User: What is this target, and what does the starting binder look like? These are the two sequences.
Target: MLEYTDAPGDRTTEHEHPDSVMVTLSSFRRRLHAGDAYRDVDLPTGLARWLPAQRHSGENIGDTASHALFVELKDGGPARPDEARLGPE
Starting nanobody: QVQLQESGGGLVQAGGSLRLSCVASGRVSSSNIFVWFRQAPGKERKFVAAILRKITFYAESVKGRFTISRDNAKNTVHLQMNSLKPEDTAVYYCHSVDLIDLKAYWGKGTQVTVSS

Expert: The target is a cytoplasmic protein from Actinomycetes, and the sequence may be only one domain of it. The binder is a nanobody, a single antibody domain that makes contact mainly through three loops, CDR1 to CDR3. Positions are counted straight along each chain, not by an antibody numbering scheme. Everything here, structures and outcomes alike, is computed; no one's laboratory binding measurements enter into it.

User: Where on the target does the nanobody sit?

Expert: On a largely nonpolar surface built from strands, with the target's M1, L25 and T45 in loops beside it. In CDR2, the binder's L52, I55 and F57 gather around the target's M1, with F57 also touching E3 and L69. In CDR3, the binder's V97, L99 and L102 cover the target's V21, V23, A48, W50 and V71, while H95 hydrogen-bonds to the backbone of the target's G46. Framework residues F37, F47 and W106 of the binder reach the target's L25, T45, G46 and H67.

User: Take V to W at position 35, in CDR1, together with H to Y at position 95, in CDR3. What happens?

Expert: This variant is a far poorer predicted binder, so the starting design remains the working design. Before the change, the binder's V35 only grazes the target's L25, while H95 holds the G46 backbone through its side chain. Afterwards the model gives no placement reliable enough to read contacts from. One inference is that two large aromatic side chains are hard to fit here, but the pair can't be separated.

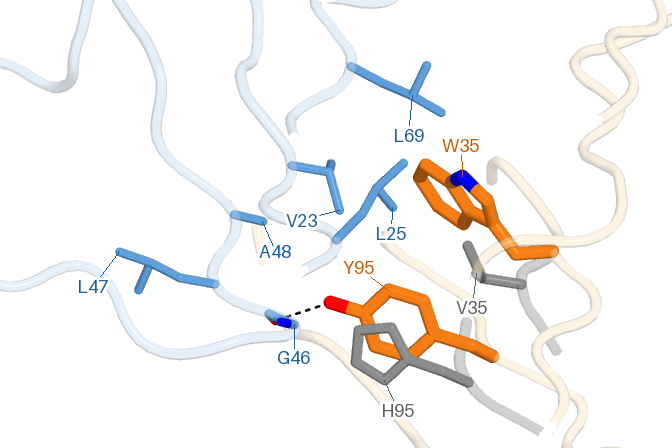
Close-up of V to W at 35 and H to Y at 95, with old side chains gray, new ones orange, and the target's V23, L25, G46, L47, A48 and L69 blue. Each close-up shows one of several predicted models, with close polar atoms joined by dashes; a bond that most other predictions lack is treated as absent in the text.

User: What about A to P at position 50, in CDR2, with L to V at position 102, in CDR3?

Expert: That one is a better predicted binder, and both substitutions enter the working design. The binder's A50 merely brushes the target's L69; P50 packs against both L69 and M1. At 102, leucine touches the target's V21 and W50, and the smaller valine keeps those and adds A48 and R49. The binder's I33 also gains V71, and F57 gains L25. Fuller nonpolar contact is a likely reason, though credit can't be divided between the two.

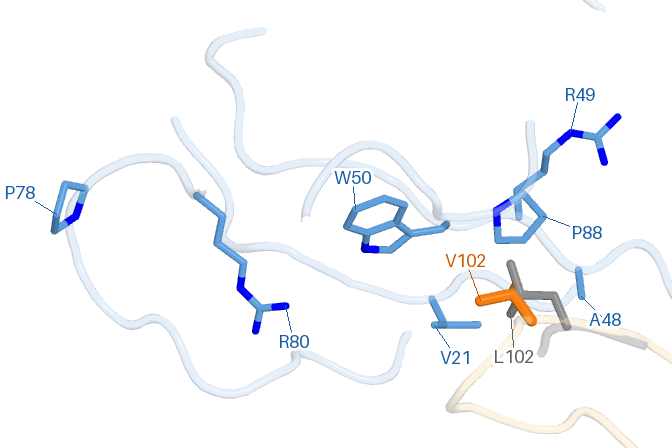
Close-up of L to V at 102, with the target's V21, A48, R49, W50, P78, R80 and P88.

User: Now P to V at position 50, along with L to G at position 99 in CDR3?

Expert: A poorer predicted binder; the working design keeps P50 and L99. V50 still packs on the target's M1 and L69, so the visible loss is at 99. There the binder's leucine covers the target's V21 and V71, whereas glycine, with no side chain, only skims V21 and L73. F57 also lets go of the target's L25. The missing nonpolar side chain at 99 probably matters, but valine at 50 may contribute.

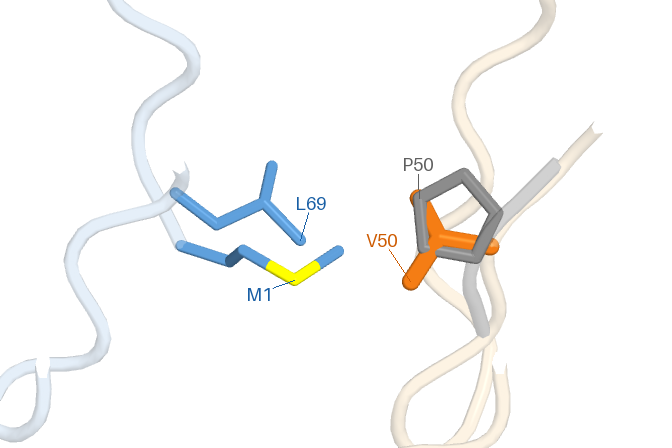
Close-up of P to V at 50, with the target's M1 and L69.

User: Suppose I becomes W at position 33, in CDR1, and T becomes W at position 56, in CDR2.

Expert: The predicted binder is poorer, and the working design doesn't change. W33 actually touches more of the target than I33 did, adding V23 and L69 to V71. W56, however, finds no lasting contact, and the binder's P50 and F57 both lose the target's M1, while L99 loses V71. Perhaps the bulk of tryptophan disturbs its neighbours; which of the two is responsible stays open.

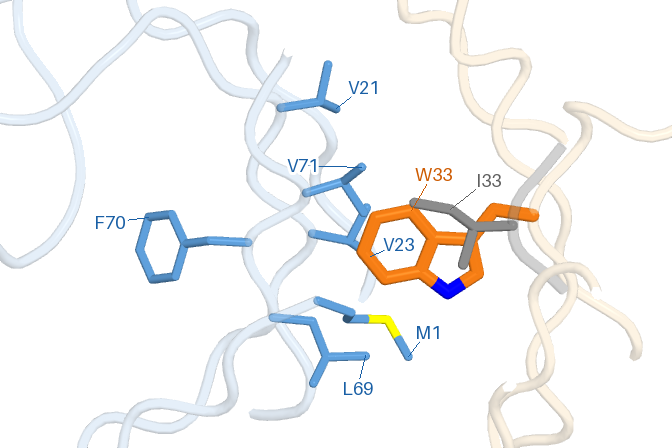
Close-up of I to W at 33, with the target's M1, V21, V23, L69, F70 and V71.

User: And I to V at position 33 with L to F at position 99?

Expert: Again the variant is a poorer predicted binder, leaving I33 and L99 in place. The shorter V33 only grazes the target's L69 and V71, where I33 packs firmly on V71. F99 holds the same two target residues as L99 did, V21 and V71, so its contacts show no fault. P50 loses the target's M1. Reduced nonpolar reach at 33 is a plausible part of the cause.

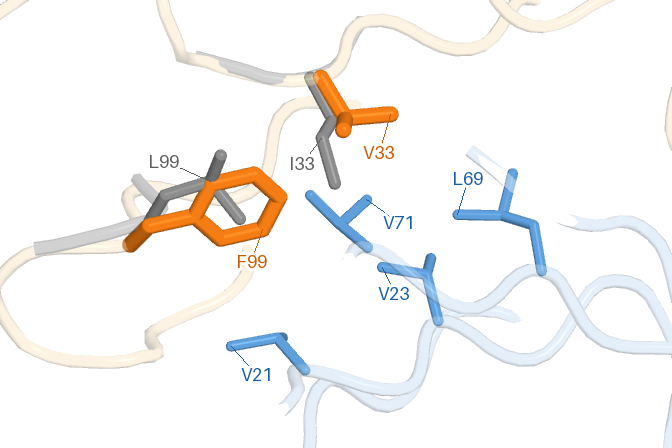
Close-up of I to V at 33 and L to F at 99, with the target's V21, V23, L69 and V71.

User: What does I to Y at position 33 do, combined with F to V at position 57 in CDR2?

Expert: It gives a far poorer predicted binder, so neither substitution is kept. The binder's F57 spans the target's M1, E3, L25 and L69; V57 barely reaches M1 and E3. Y33 meanwhile picks up M1, V23 and L69 but gives up V71, and P50 loses M1. The gains at 33 don't make up for the rest. Losing a broad aromatic side chain at 57 is the likeliest reason, though tyrosine at 33 may add to it.

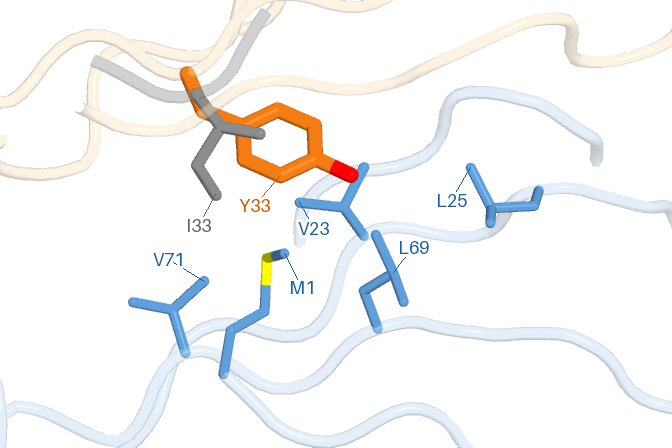
Close-up of I to Y at 33, with the target's M1, V23, L25, L69 and V71.

User: Next, I to S at position 55, in CDR2, and D to T at position 101, in CDR3?

Expert: Here the predicted binder is better, and S55 and T101 join the working design. The contacts hardly say why. Serine at 55 still packs on the target's M1, as isoleucine did; position 101 has no steady target contact with either residue; and the binder's L52 even loses M1. Removing the negative charge at 101 could help, but nothing in the contacts confirms it.

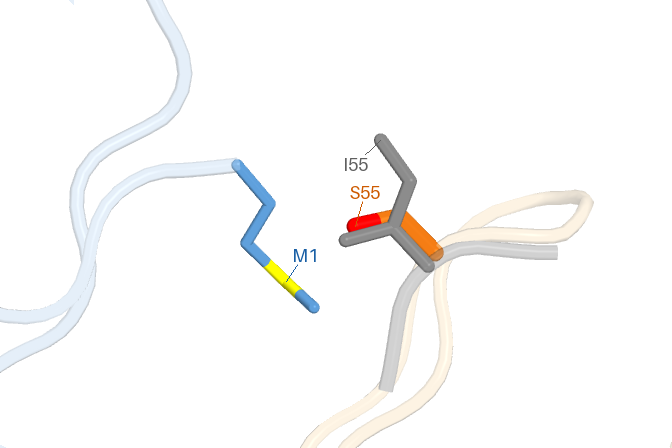
Close-up of I to S at 55, with the target's M1.

User: How about P to A at position 50 with I to F at position 100, in CDR3?

Expert: This is a poorer predicted binder, and P50 and I100 stay. A50 only skims the target's L69, while P50 packs on both L69 and M1. I100 lightly touches the target's P78 and R80; F100 has no steady contact at all. Elsewhere L52 gains M1, but S55 loses it and F57 loses L25. Alanine's smaller nonpolar surface may explain part of the drop.

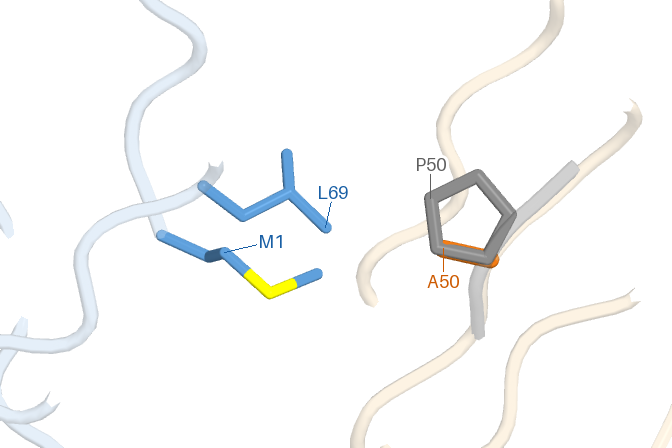
Close-up of P to A at 50, with the target's M1 and L69.

User: Try L to T at position 52, in CDR2, and I to R at position 100.

Expert: The result is a better predicted binder, so T52 and R100 are carried forward. The binder's L52 packs on the target's V71; T52 turns up against M1 instead, while S55 gives M1 up. At 100, a backbone-to-backbone hydrogen bond forms with the target's A79, so the arginine side chain isn't what makes it. V102 also gains A84. The added bond may help, but the two substitutions aren't tested apart.

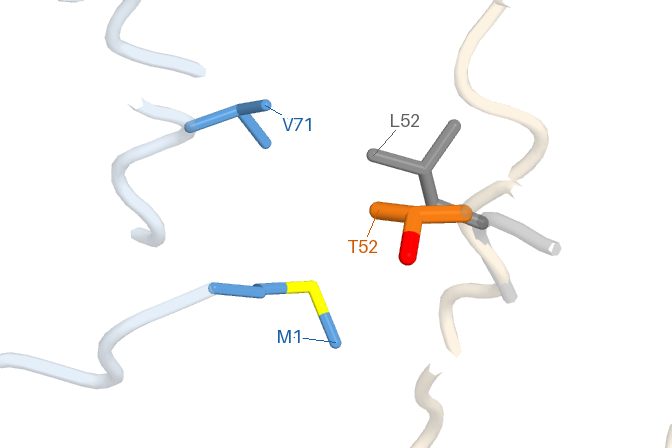
Close-up of L to T at 52, with the target's M1 and V71.

User: What if T becomes N at position 52 and V becomes P at position 102?

Expert: A poorer predicted binder, with T52 and V102 retained. N52 packs on the target's M1 just as T52 does. By now the binder's V102 touches the target's V21, A48, R49, W50, P78 and A84, and P102 keeps only V21, R49 and W50. The backbone bond between the binder's R100 and the target's A79 goes too. The loss of nonpolar contact around 102 is the clearest suspect.

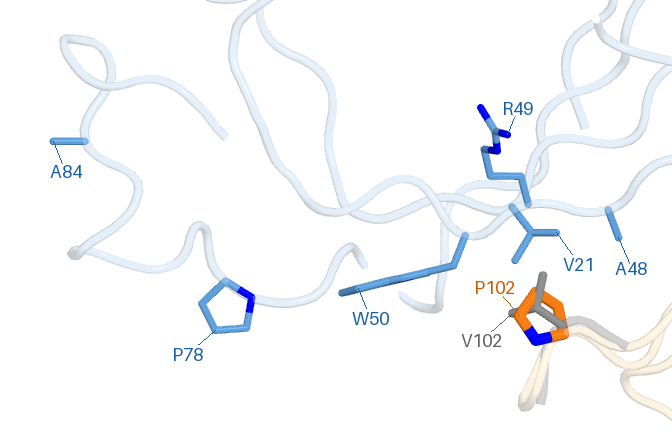
Close-up of V to P at 102, with the target's V21, A48, R49, W50, P78 and A84.

User: And the same V to P at position 102, but with L to V at position 99?

Expert: This variant is a far poorer predicted binder, and the working design stands. P102 again loses the target's A48, P78 and A84, and the R100 backbone bond to A79 is missing once more. In addition, L99 covers the target's V21, V71 and L73, but the shorter V99 keeps only L73. Two neighbouring nonpolar contacts shrink together, which plausibly accounts for the size of the fall.

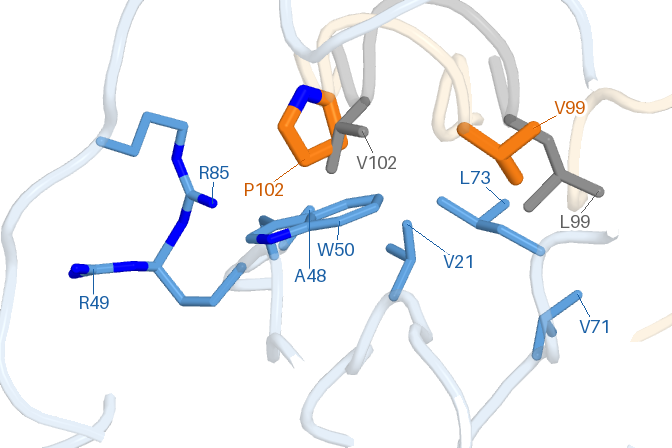
Close-up of L to V at 99 and V to P at 102, with the target's V21, A48, R49, W50, V71, L73 and R85.

User: What about L to F at position 99 with R to V at position 100?

Expert: The predicted binder is poorer, so L99 and R100 remain. F99 touches the same target residues as L99: V21, V71 and L73. V100, on the other hand, has no steady contact, so the backbone bond to the target's A79 is gone, and V102 loses A84. That lost bond may matter, yet a cost from phenylalanine can't be excluded.

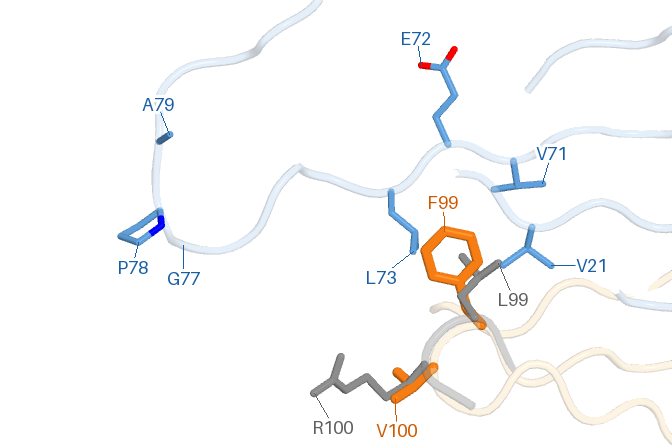
Close-up of L to F at 99 and R to V at 100, with the target's V21, V71, E72, L73, G77, P78 and A79.

User: Then I to L at position 33, plus T to L at position 52?

Expert: It comes out about level with the working design as a predicted binder, and neither substitution is adopted. L33 trades the target's V71 for V23 and L69, while L52 swaps M1 for V71. V71 is therefore still covered, only by a different binder residue. Leucine and isoleucine are similar in size and equally nonpolar, which fits the small effect.

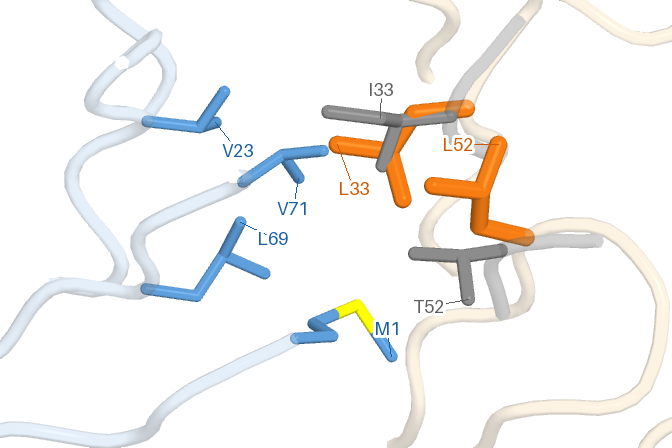
Close-up of I to L at 33 and T to L at 52, with the target's M1, V23, L69 and V71.

User: Now T to I at position 56 with V to N at position 102?

Expert: That makes a far poorer predicted binder; T56 and V102 are kept. I56 grazes the target's M1 no more firmly than T56 did. N102 holds only W50 of the six target residues V102 packs on. P50 loses M1, F57 loses L25, and the R100 backbone bond disappears. New contacts from the binder's S31, K54 and S55 to the target's G76, D75 and M1 don't compensate. A polar side chain probably suits this nonpolar patch badly.

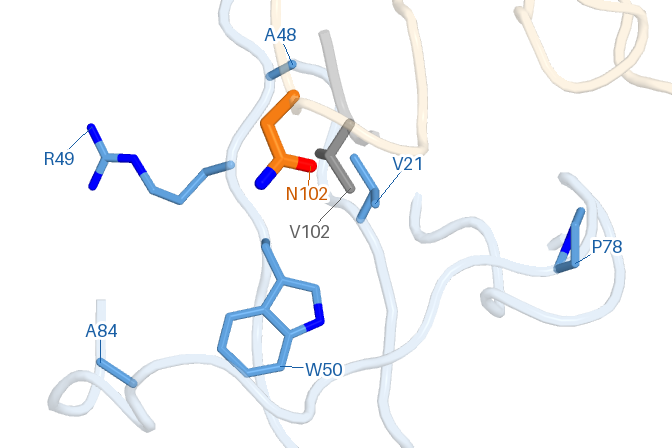
Close-up of V to N at 102, with the target's V21, A48, R49, W50, P78 and A84.

User: S to L at position 55 and T to N at position 101?

Expert: A poorer predicted binder, so S55 and T101 stay put. L55 packs on the target's M1, which S55 now only grazes. But P50 and F57 both lose M1, and the R100 backbone bond to A79 is lost. N101 drops the light touches T101 has on the target's P78 and A84. Leucine's bulk may crowd the other residues around M1, although asparagine's share is unknown.

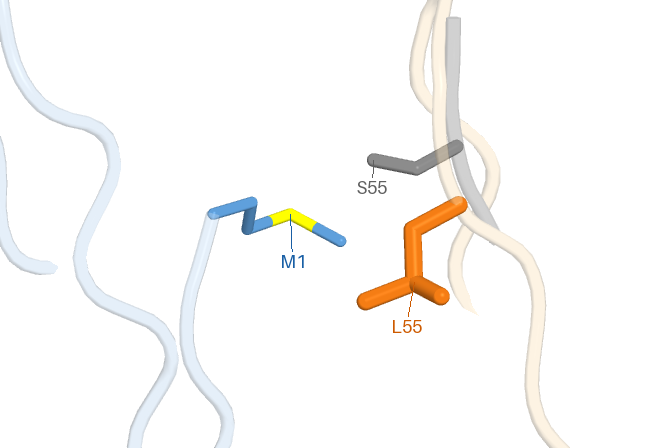
Close-up of S to L at 55, with the target's M1.

User: What of S to V at position 55 with H to Q at position 95?

Expert: The two designs are about equal as predicted binders, and the working design is left as it is. V55 packs on the target's M1. Q95 keeps the side-chain hydrogen bond to the G46 backbone, though it no longer packs on G46; the binder's F37 now does. Glutamine, like histidine, is polar and able to hydrogen-bond, which fits the lack of change.

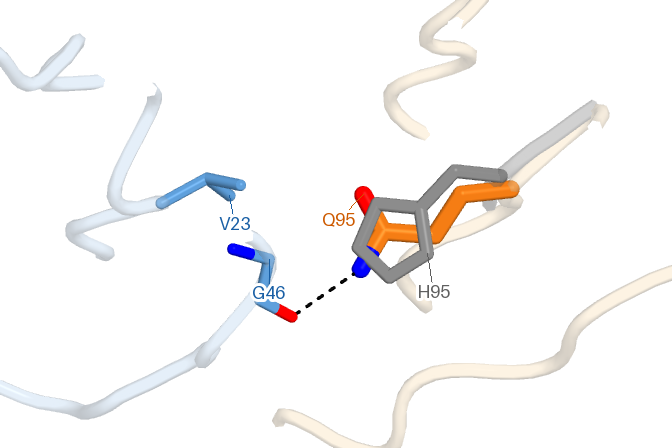
Close-up of H to Q at 95, with the target's V23 and G46.

User: I to K at position 33, and F to W at position 57?

Expert: Together they give a far poorer predicted binder, and I33 and F57 remain. W57 keeps the target's M1, E3 and L69 and adds a hydrogen bond to E3, but loses L25. K33 still packs on V71, and the binder's V35 gains L25, while P50 loses M1. Putting a charged lysine against nonpolar V71 is a likely cost; how much tryptophan adds is unclear.

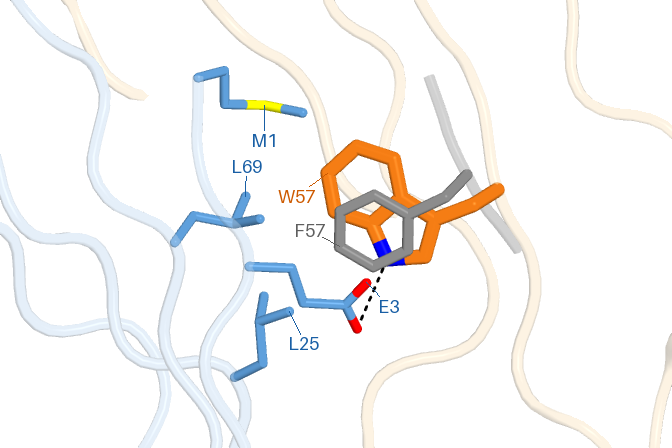
Close-up of F to W at 57, with the target's M1, E3, L25 and L69.

User: And S to A at position 55 with F to Y at position 57?

Expert: This, too, is a far poorer predicted binder, so S55 and F57 are retained. A55 packs on the target's M1, but Y57 keeps only E3, to which it now hydrogen-bonds; M1, L25 and L69 are all given up. P50 loses M1 as well. The new polar contact apparently doesn't repay the lost nonpolar ones, though alanine at 55 changes at the same time.

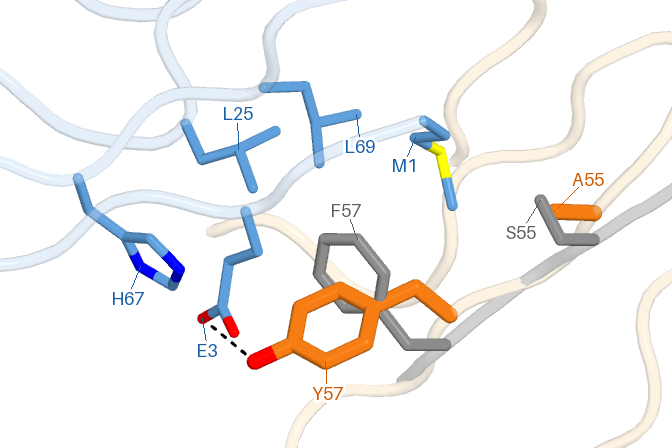
Close-up of S to A at 55 and F to Y at 57, with the target's M1, E3, L25, H67 and L69.

User: Which design is the best overall, then?

Expert: The working design left after that comparison. It carries P50, T52, S55, R100, T101 and V102, and is a far better predicted binder than the starting nanobody. Whether it binds in reality is unknown.
Final design: QVQLQESGGGLVQAGGSLRLSCVASGRVSSSNIFVWFRQAPGKERKFVAPITRKSTFYAESVKGRFTISRDNAKNTVHLQMNSLKPEDTAVYYCHSVDLRTVKAYWGKGTQVTVSS

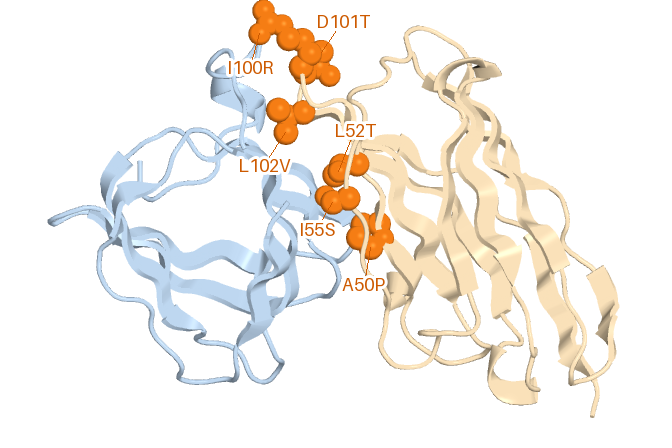
The whole final complex, with the target pale blue, the nanobody pale orange, and the side chains that differ from the start shown as orange spheres.

User: So what does this target want from a binder?

Expert: The predictions favor a nonpolar surface that fits closely, with a few hydrogen bonds at its edges. At 57, keep phenylalanine, which spans the target's M1, E3, L25 and L69: valine, tryptophan and tyrosine all come out far poorer, each alongside another substitution. At 33, a mid-sized nonpolar side chain is favored. Leucine is about level with isoleucine, while valine, tryptophan, tyrosine and lysine all appear in poorer variants.

At 99, leucine looks best against the target's V21, V71 and L73; glycine, valine and phenylalanine each appear only in poorer designs, phenylalanine twice. At 102, valine suits the patch around the target's A48, W50, P78 and A84, and proline or asparagine loses much of that contact. At 50, proline is favored over valine and alanine for the target's M1 and L69, though each comparison includes a second change.

User: And the polar positions?

Expert: At 95, the predictions favor a side chain that can hydrogen-bond to the G46 backbone: histidine and glutamine both do, while tyrosine's poor showing comes with tryptophan at 35. At 100, arginine accompanies the backbone bond to A79, and the phenylalanine and valine variants lack it. Positions 52, 55 and 101 are less clear. Threonine, serine and threonine arrive with gains, but leucine at 52 and valine at 55 appear in variants about level with the working design.

What to avoid is extra bulk around M1, charge or polarity against the nonpolar strands, and judging by contact count alone, since several poorer variants gain contacts. The binder's F37, F47, V97 and W106 also line the interface but are never varied, so their importance remains an assumption.